Designing a nanobody against FlgD

The surface this nanobody covers is a patch of short strands and loops in the C-terminal half of FlgD, a basal-body rod modification protein from Planctomycetota. It offers exposed backbone and hydrophobic side chains, interspersed with polar and charged groups. Structures and binding effects alike are computed here, and none has been measured.

Target sequence: MSTTTSSATSASSLQMDYMTLLVAQLQNQNPLEPMDNDQMAMQLAQYSQLQQLEGMNNSFSSVLDATQKSYASSLIGKTVSYYATQADGSSGAAEGVVKEVGTNSDGKVILNVNDIALSLDDIVTIK

Starting nanobody: QVQLQESGGGLVQPGGSLRLSCAASGTISSSDNLGWYRQAPGKERELVASINGSGDAFYAESVEGRFTISRDNVKNTLYLQMNSLKPEDTAMYYCRDANTGSWGQGTQVTVSS

Numbering is sequential along each chain and follows no antibody scheme. At the start, the binder's framework residues Y37 and L47 rest against target D115, with Y37 also hydrogen bonding to it. In the binder's CDR2 loop, S50 and N52 hydrogen bond to the backbone of target D115 and A117, respectively. Binder D56 forms a salt bridge with target K108, binder F58 lies across target E100, I110 and N112, and N33 in CDR1 meets target I116.

Each step makes one or more changes to the incumbent, the best design so far, and is judged against it.

Step 1. S to L at position 31, in CDR1, leaves predicted binding essentially unchanged. The serine only grazes target T85, and the leucine finds no lasting partner. Binder D32 gains a hydrogen bond to T85, while binder D56 loses one to target N104. The extra hydrophobic bulk seems to have nothing to cover, and the starting design stays.

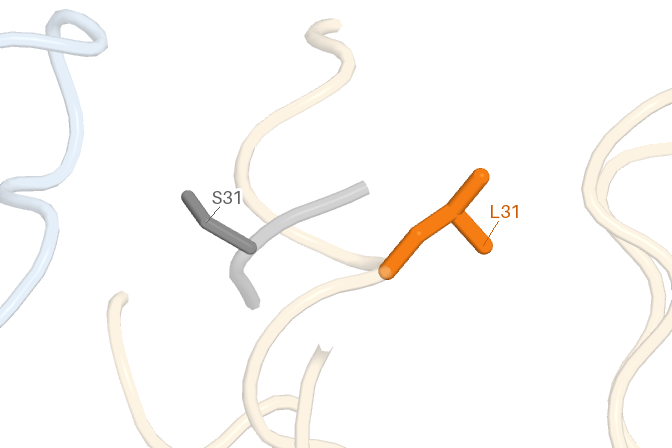
S to L at position 31, with the old side chain gray and the new one orange; target residues, blue in these close-ups, are too distant to appear here. Only one of the repeated predictions is pictured each time, with dashes for its possible hydrogen bonds; some don't hold up in repeat predictions, and the text doesn't count them.

Step 2. With F to P at position 58 in CDR2 and N to H at position 99 in CDR3, predicted binding is sharply reduced. The variant cannot be placed reliably on the target, so its contacts are unknown. Proline removes the ring covering target E100, I110 and N112 and constrains the backbone. That looks costlier than replacing an asparagine that merely brushes target T85, but the effects cannot be separated.

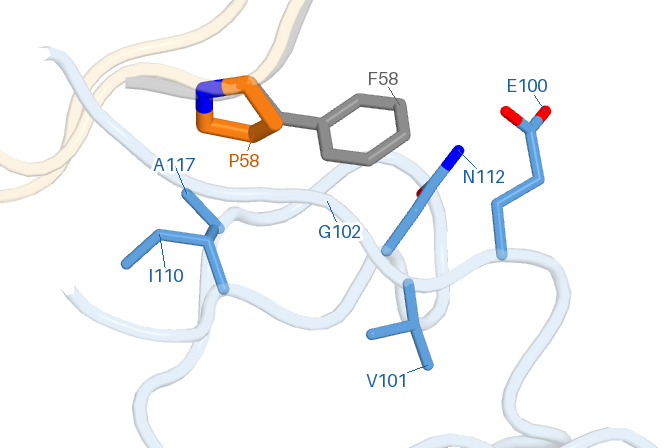
F to P at position 58, with target E100, I110, N112 and A117.

Step 3. N to E at position 33 and N to V at position 99 put the variant far behind in the prediction. No dependable binding geometry emerges. Binder N33 lies against target I116, and glutamate would bring a charge to that hydrophobic side chain, next to acidic D115. This is a plausible cost, though the valine may contribute.

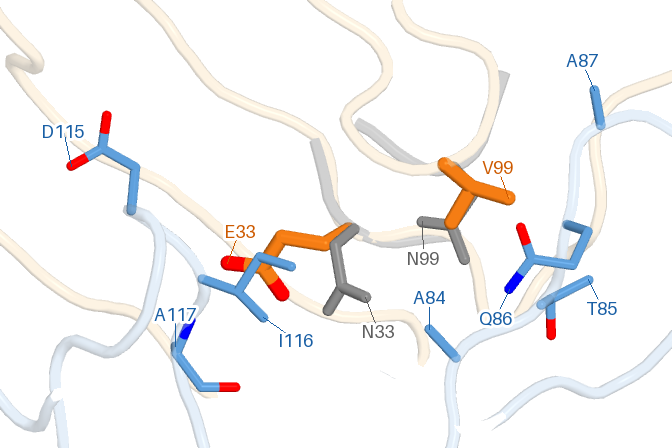
N to E at position 33 and N to V at position 99, with target T85, Q86, D115 and I116.

Step 4. F to L at position 58, together with A to I at position 98 in CDR3, improves predicted binding. Leucine gives up target E100, keeps I110 and N112, and adds I116 and A117. Where alanine hardly reaches I116, isoleucine fits against both it and D115. Fuller hydrophobic contact around I116 may explain the gain, although neither change is tested alone. Both enter the new incumbent, in which binder S31 hydrogen bonds to target T85 and binder N99 rests against it.

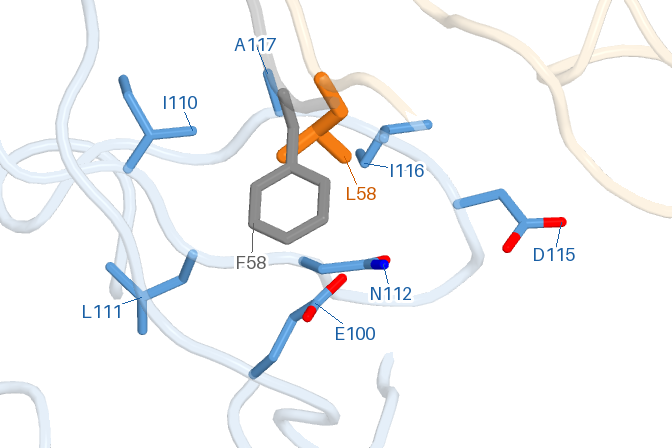
F to L at position 58, with target E100, I110, N112, I116 and A117.

Step 5. The combination of S to I at position 31, N to G at position 33 and S to R at position 50 comes out far behind in the prediction. The complex is too uncertain to inspect. The changes remove the hydroxyl bonded to target T85, the side chain against I116 and the hydroxyl bonded to the D115 backbone. Arginine might seem a match for acidic D115, but it may be too long for a site where serine reaches the main chain.

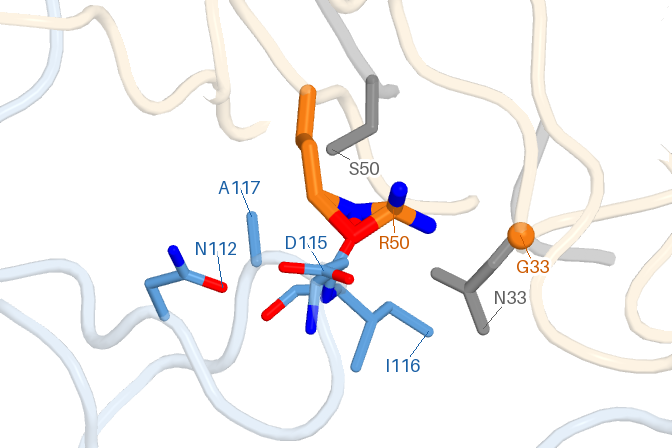
S to R at position 50 and N to G at position 33, with target N112, D115, I116 and A117.

Step 6. Predicted binding holds about level with S to T at position 31. Threonine keeps a hydroxyl and makes the same hydrogen bond to target T85. Its extra methyl group apparently adds little, and the incumbent keeps serine.

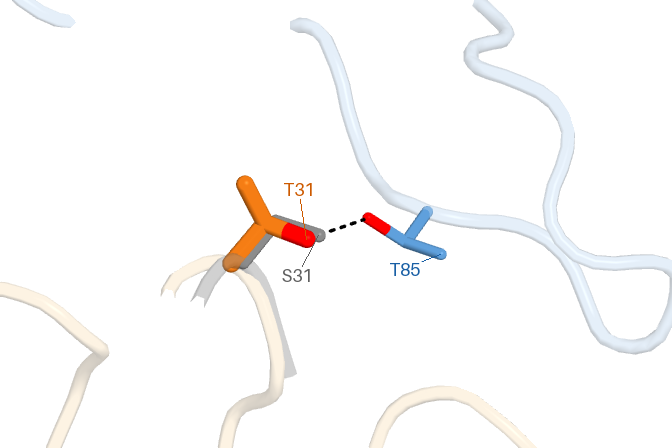
S to T at position 31, with target T85.

Step 7. L to Y at position 58 and N to R at position 99 greatly reduce predicted binding. The variant has no trustworthy placement. Tyrosine would bring a hydroxyl to the largely hydrophobic patch that leucine covers, including target I110, I116 and A117. Arginine would put a long, charged chain where asparagine meets T85. Either could be responsible.

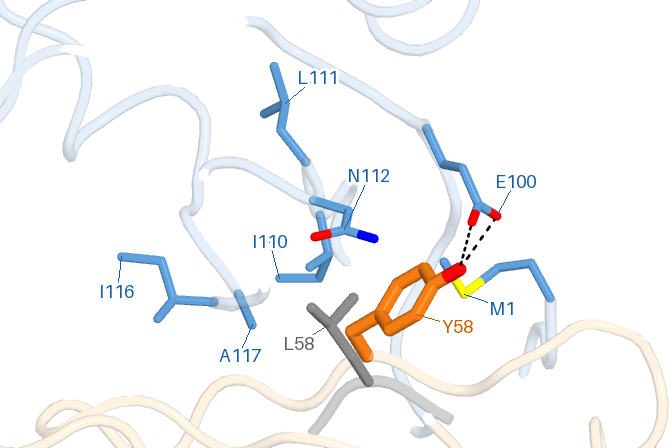
L to Y at position 58, with target I110, N112, I116 and A117.

Step 8. S to F at position 31 with N to T at position 99 leaves the prediction much as it is. Phenylalanine loses the hydrogen bond to target T85 and makes no stable contact. Threonine lies against Q86 instead of T85, and binder S29 gains a hydrogen bond to the backbone of target A87. Gains and losses may cancel, and neither change is kept.

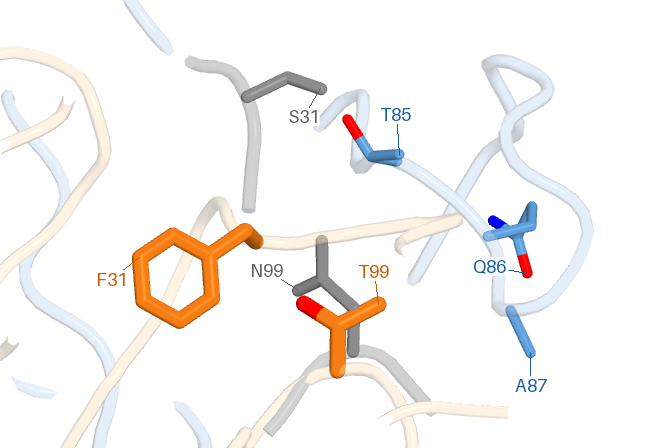
S to F at position 31 and N to T at position 99, with target T85, Q86 and A87.

Step 9. Predicted binding is heavily reduced by S to R at position 50, D to M at position 56 and N to S at position 99. The new contacts cannot be read with confidence. Methionine could still cover target I110 but cannot replace the salt bridge to K108, while arginine again displaces the serine bonded to the D115 backbone. Serine at 99 also offers less surface to T85, so no single cause stands out.

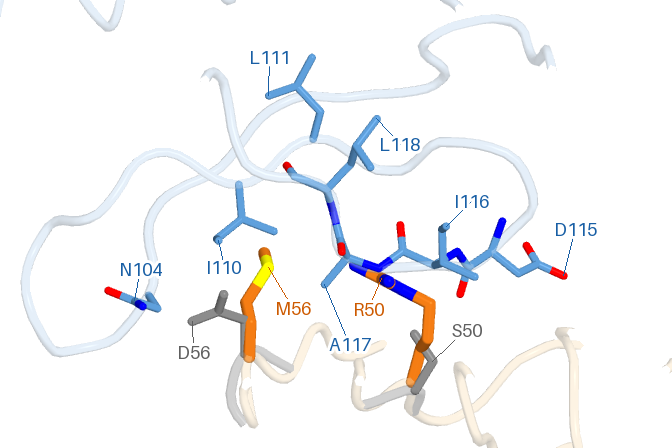
S to R at position 50 and D to M at position 56, with target N104, I110, D115 and A117.

Step 10. S to I at position 50 and L to I at position 58 come out well behind in the prediction, by a large margin. Again the binder finds no convincing placement. An isoleucine side chain cannot hydrogen bond to the target's D115 backbone, and at 58 its branch close to the main chain may fit differently from leucine. Both replacements tried at 50 accompany large losses, which suggests, without isolating it, that the small hydroxyl matters.

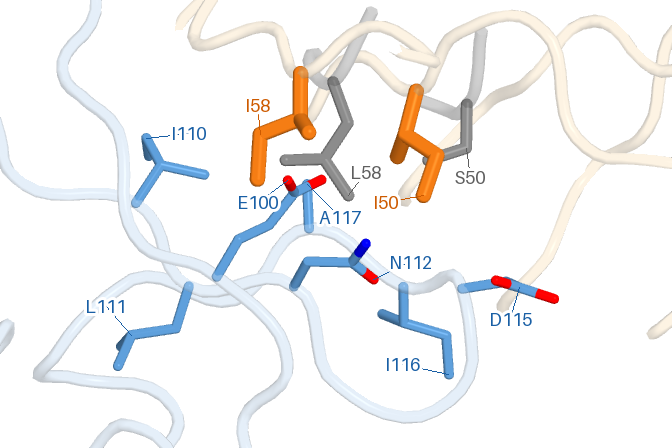
S to I at position 50 and L to I at position 58, with target I110, N112, D115 and I116.

Step 11. Predicted binding is improved by S to P at position 29 and D to N at position 32, both in CDR1, along with L to F at position 58. The restored ring regains target E100, keeps I110, N112 and A117, and leaves I116. Position 29 has no lasting contact before or after, and 32 still only skims T85. Binder N99 and T100 lose their packing against target T85 and A87, respectively, and binder D56 comes near the like charge of target D122. These contacts do not clearly explain the gain; proline may stiffen the loop, and asparagine removes a negative charge facing an acidic patch. All three changes are carried forward.

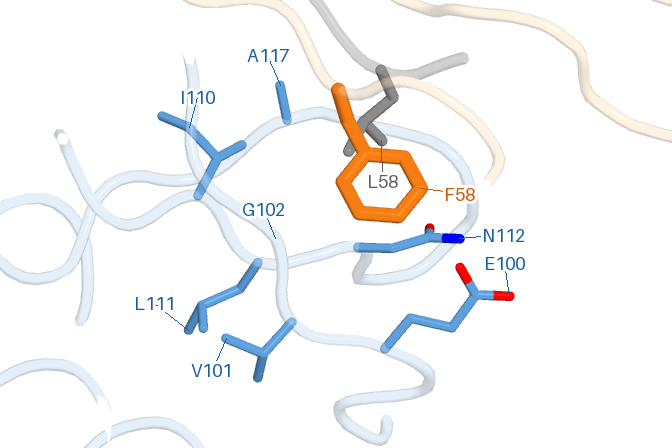
L to F at position 58, with target E100, I110, N112 and A117.

Step 12. N to T at position 99, on its own, comes out ahead in the prediction. In the incumbent, asparagine hydrogen bonds to the backbone of target T85; threonine instead nestles against both T85 and Q86. The fit of this compact, branched side chain seems worth more than the bond. In step 8, the accompanying phenylalanine or the different background may have masked the benefit. This variant becomes the incumbent.

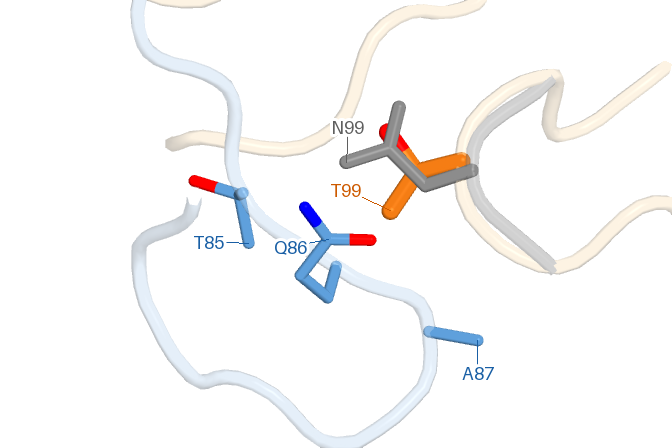
N to T at position 99, with target T85, Q86 and A87.

Step 13. S to T at position 31 and S to K at position 54, in CDR2, leave predicted binding about unchanged. Threonine preserves serine's hydrogen bond and packing with target T85. At 54, where serine has no regular partner, lysine forms a salt bridge with target D122 and a hydrogen bond to S119, but also approaches positively charged K108. Repulsion may offset the attraction, and the incumbent stands.

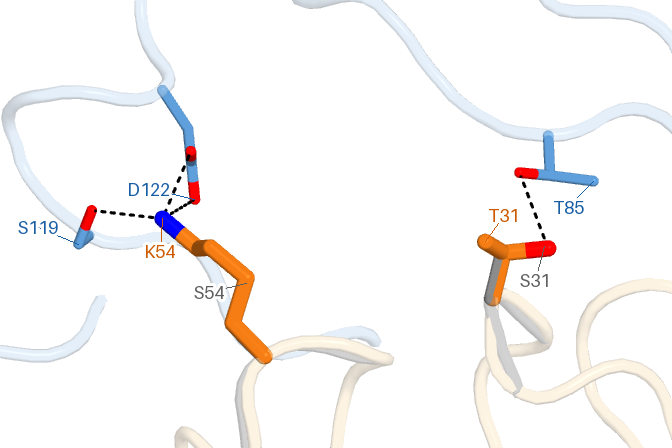
S to T at position 31 and S to K at position 54, with target T85, S119 and D122.

Step 14. A steep reduction in predicted binding follows S to N at position 31, F to Y at position 58 and R to L at position 96 in CDR3. The modelled complex is unreliable. Position 31, beside target T85, has tolerated varied side chains, so suspicion falls more on the others. Tyrosine again adds a hydroxyl to the ring's site over I110, and leucine removes a positive charge near D115, although the arginine touches it only lightly.

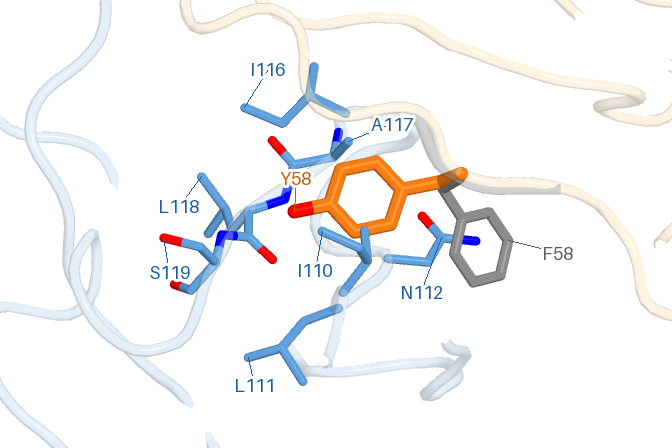
F to Y at position 58, with target I110, N112, I116 and A117.

Step 15. G to L at position 55, in CDR2, makes no real difference to predicted binding. Neither residue holds a contact with the target, so the leucine probably sits outside the interface. Binder S31 loses its hydrogen bond to target T85, hinting that this bond is dispensable. Glycine stays.

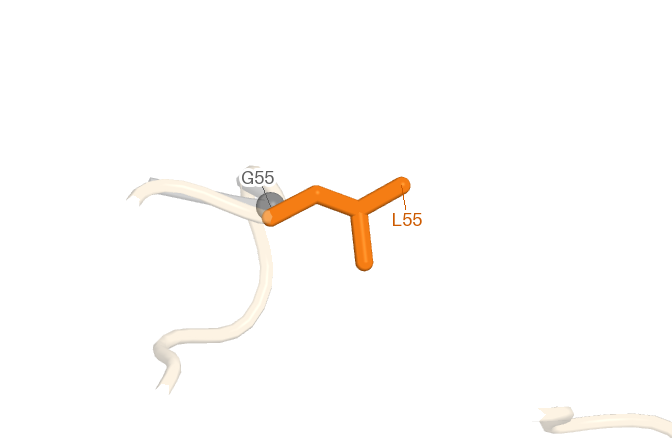
G to L at position 55, with no target residue near enough to draw.

Step 16. With N to H at position 32, F to D at position 58 and T to S at position 100 in CDR3, the variant falls far behind in the prediction. No credible complex is found. Binder N32 and T100 only brush target T85 and A87, making aspartate the likeliest cause: it replaces the ring with a negative charge beside target E100 and hydrophobic I110.

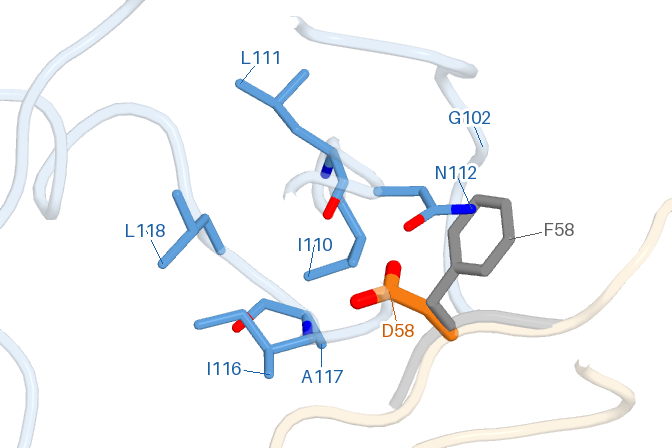
F to D at position 58, with target I110, N112, I116 and A117.

Step 17. A to V at position 57, in CDR2, and F to R at position 58 strongly reduce predicted binding. The binder's placement is again uncertain. Arginine could in principle pair with target E100, but would lay a charge over I110 and A117. Valine may also crowd those residues, which alanine just reaches.

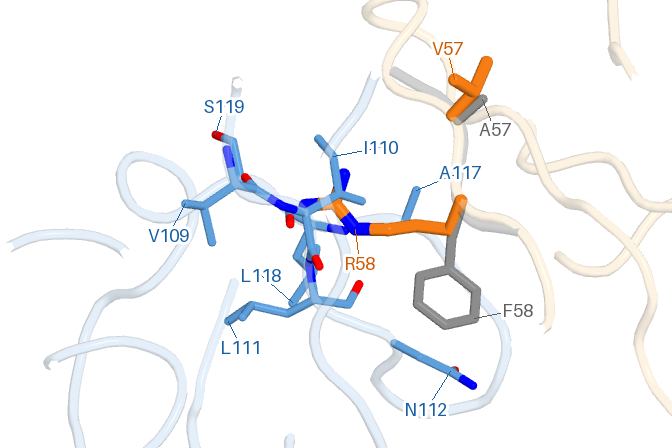
A to V at position 57 and F to R at position 58, with target I110, N112, A117 and S119.

The best design is the incumbent from step 12. It differs from the start by S to P at position 29, D to N at position 32, A to I at position 98 and N to T at position 99. Its predicted binding is greatly improved over the start, with moderate confidence in the modelled interface.

Final nanobody: QVQLQESGGGLVQPGGSLRLSCAASGTIPSSNNLGWYRQAPGKERELVASINGSGDAFYAESVEGRFTISRDNVKNTLYLQMNSLKPEDTAMYYCRDITTGSWGQGTQVTVSS

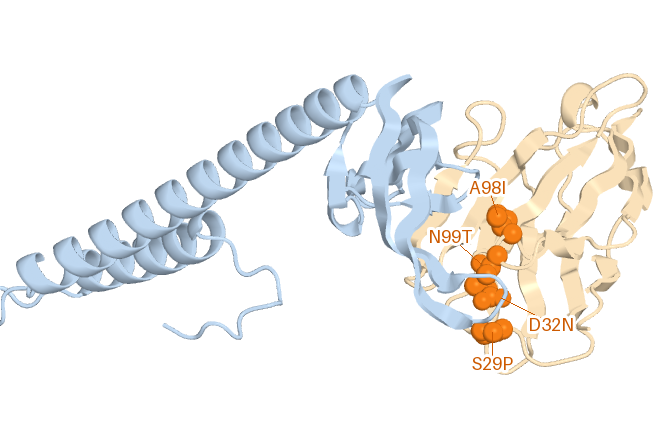
The final complex, with the target pale blue, the binder pale orange and the side chains that differ from the start as orange spheres.

The predictions favor a binder that covers target I110, I116 and A117 with hydrophobic side chains while hydrogen bonding to the adjoining backbone. That means phenylalanine or leucine at binder position 58, isoleucine at 98, and S50 and N52 for the backbone bonds. The favored designs also keep binder Y37 and L47 against target D115, N33 against I116, and D56 paired with K108. Threonine at 99, against target T85 and Q86, is the only predicted improvement traced to a single change. Binder P29 and N32 belong to a favorable combination, though their roles are unclear.

The predictions give little reason to add bulk at 31 or 55, or lysine at 54. They argue against large side chains at 50, against charge, proline or tyrosine at 58, and against replacing N33 or D56, with the caution that each of those losses involves several changes at once.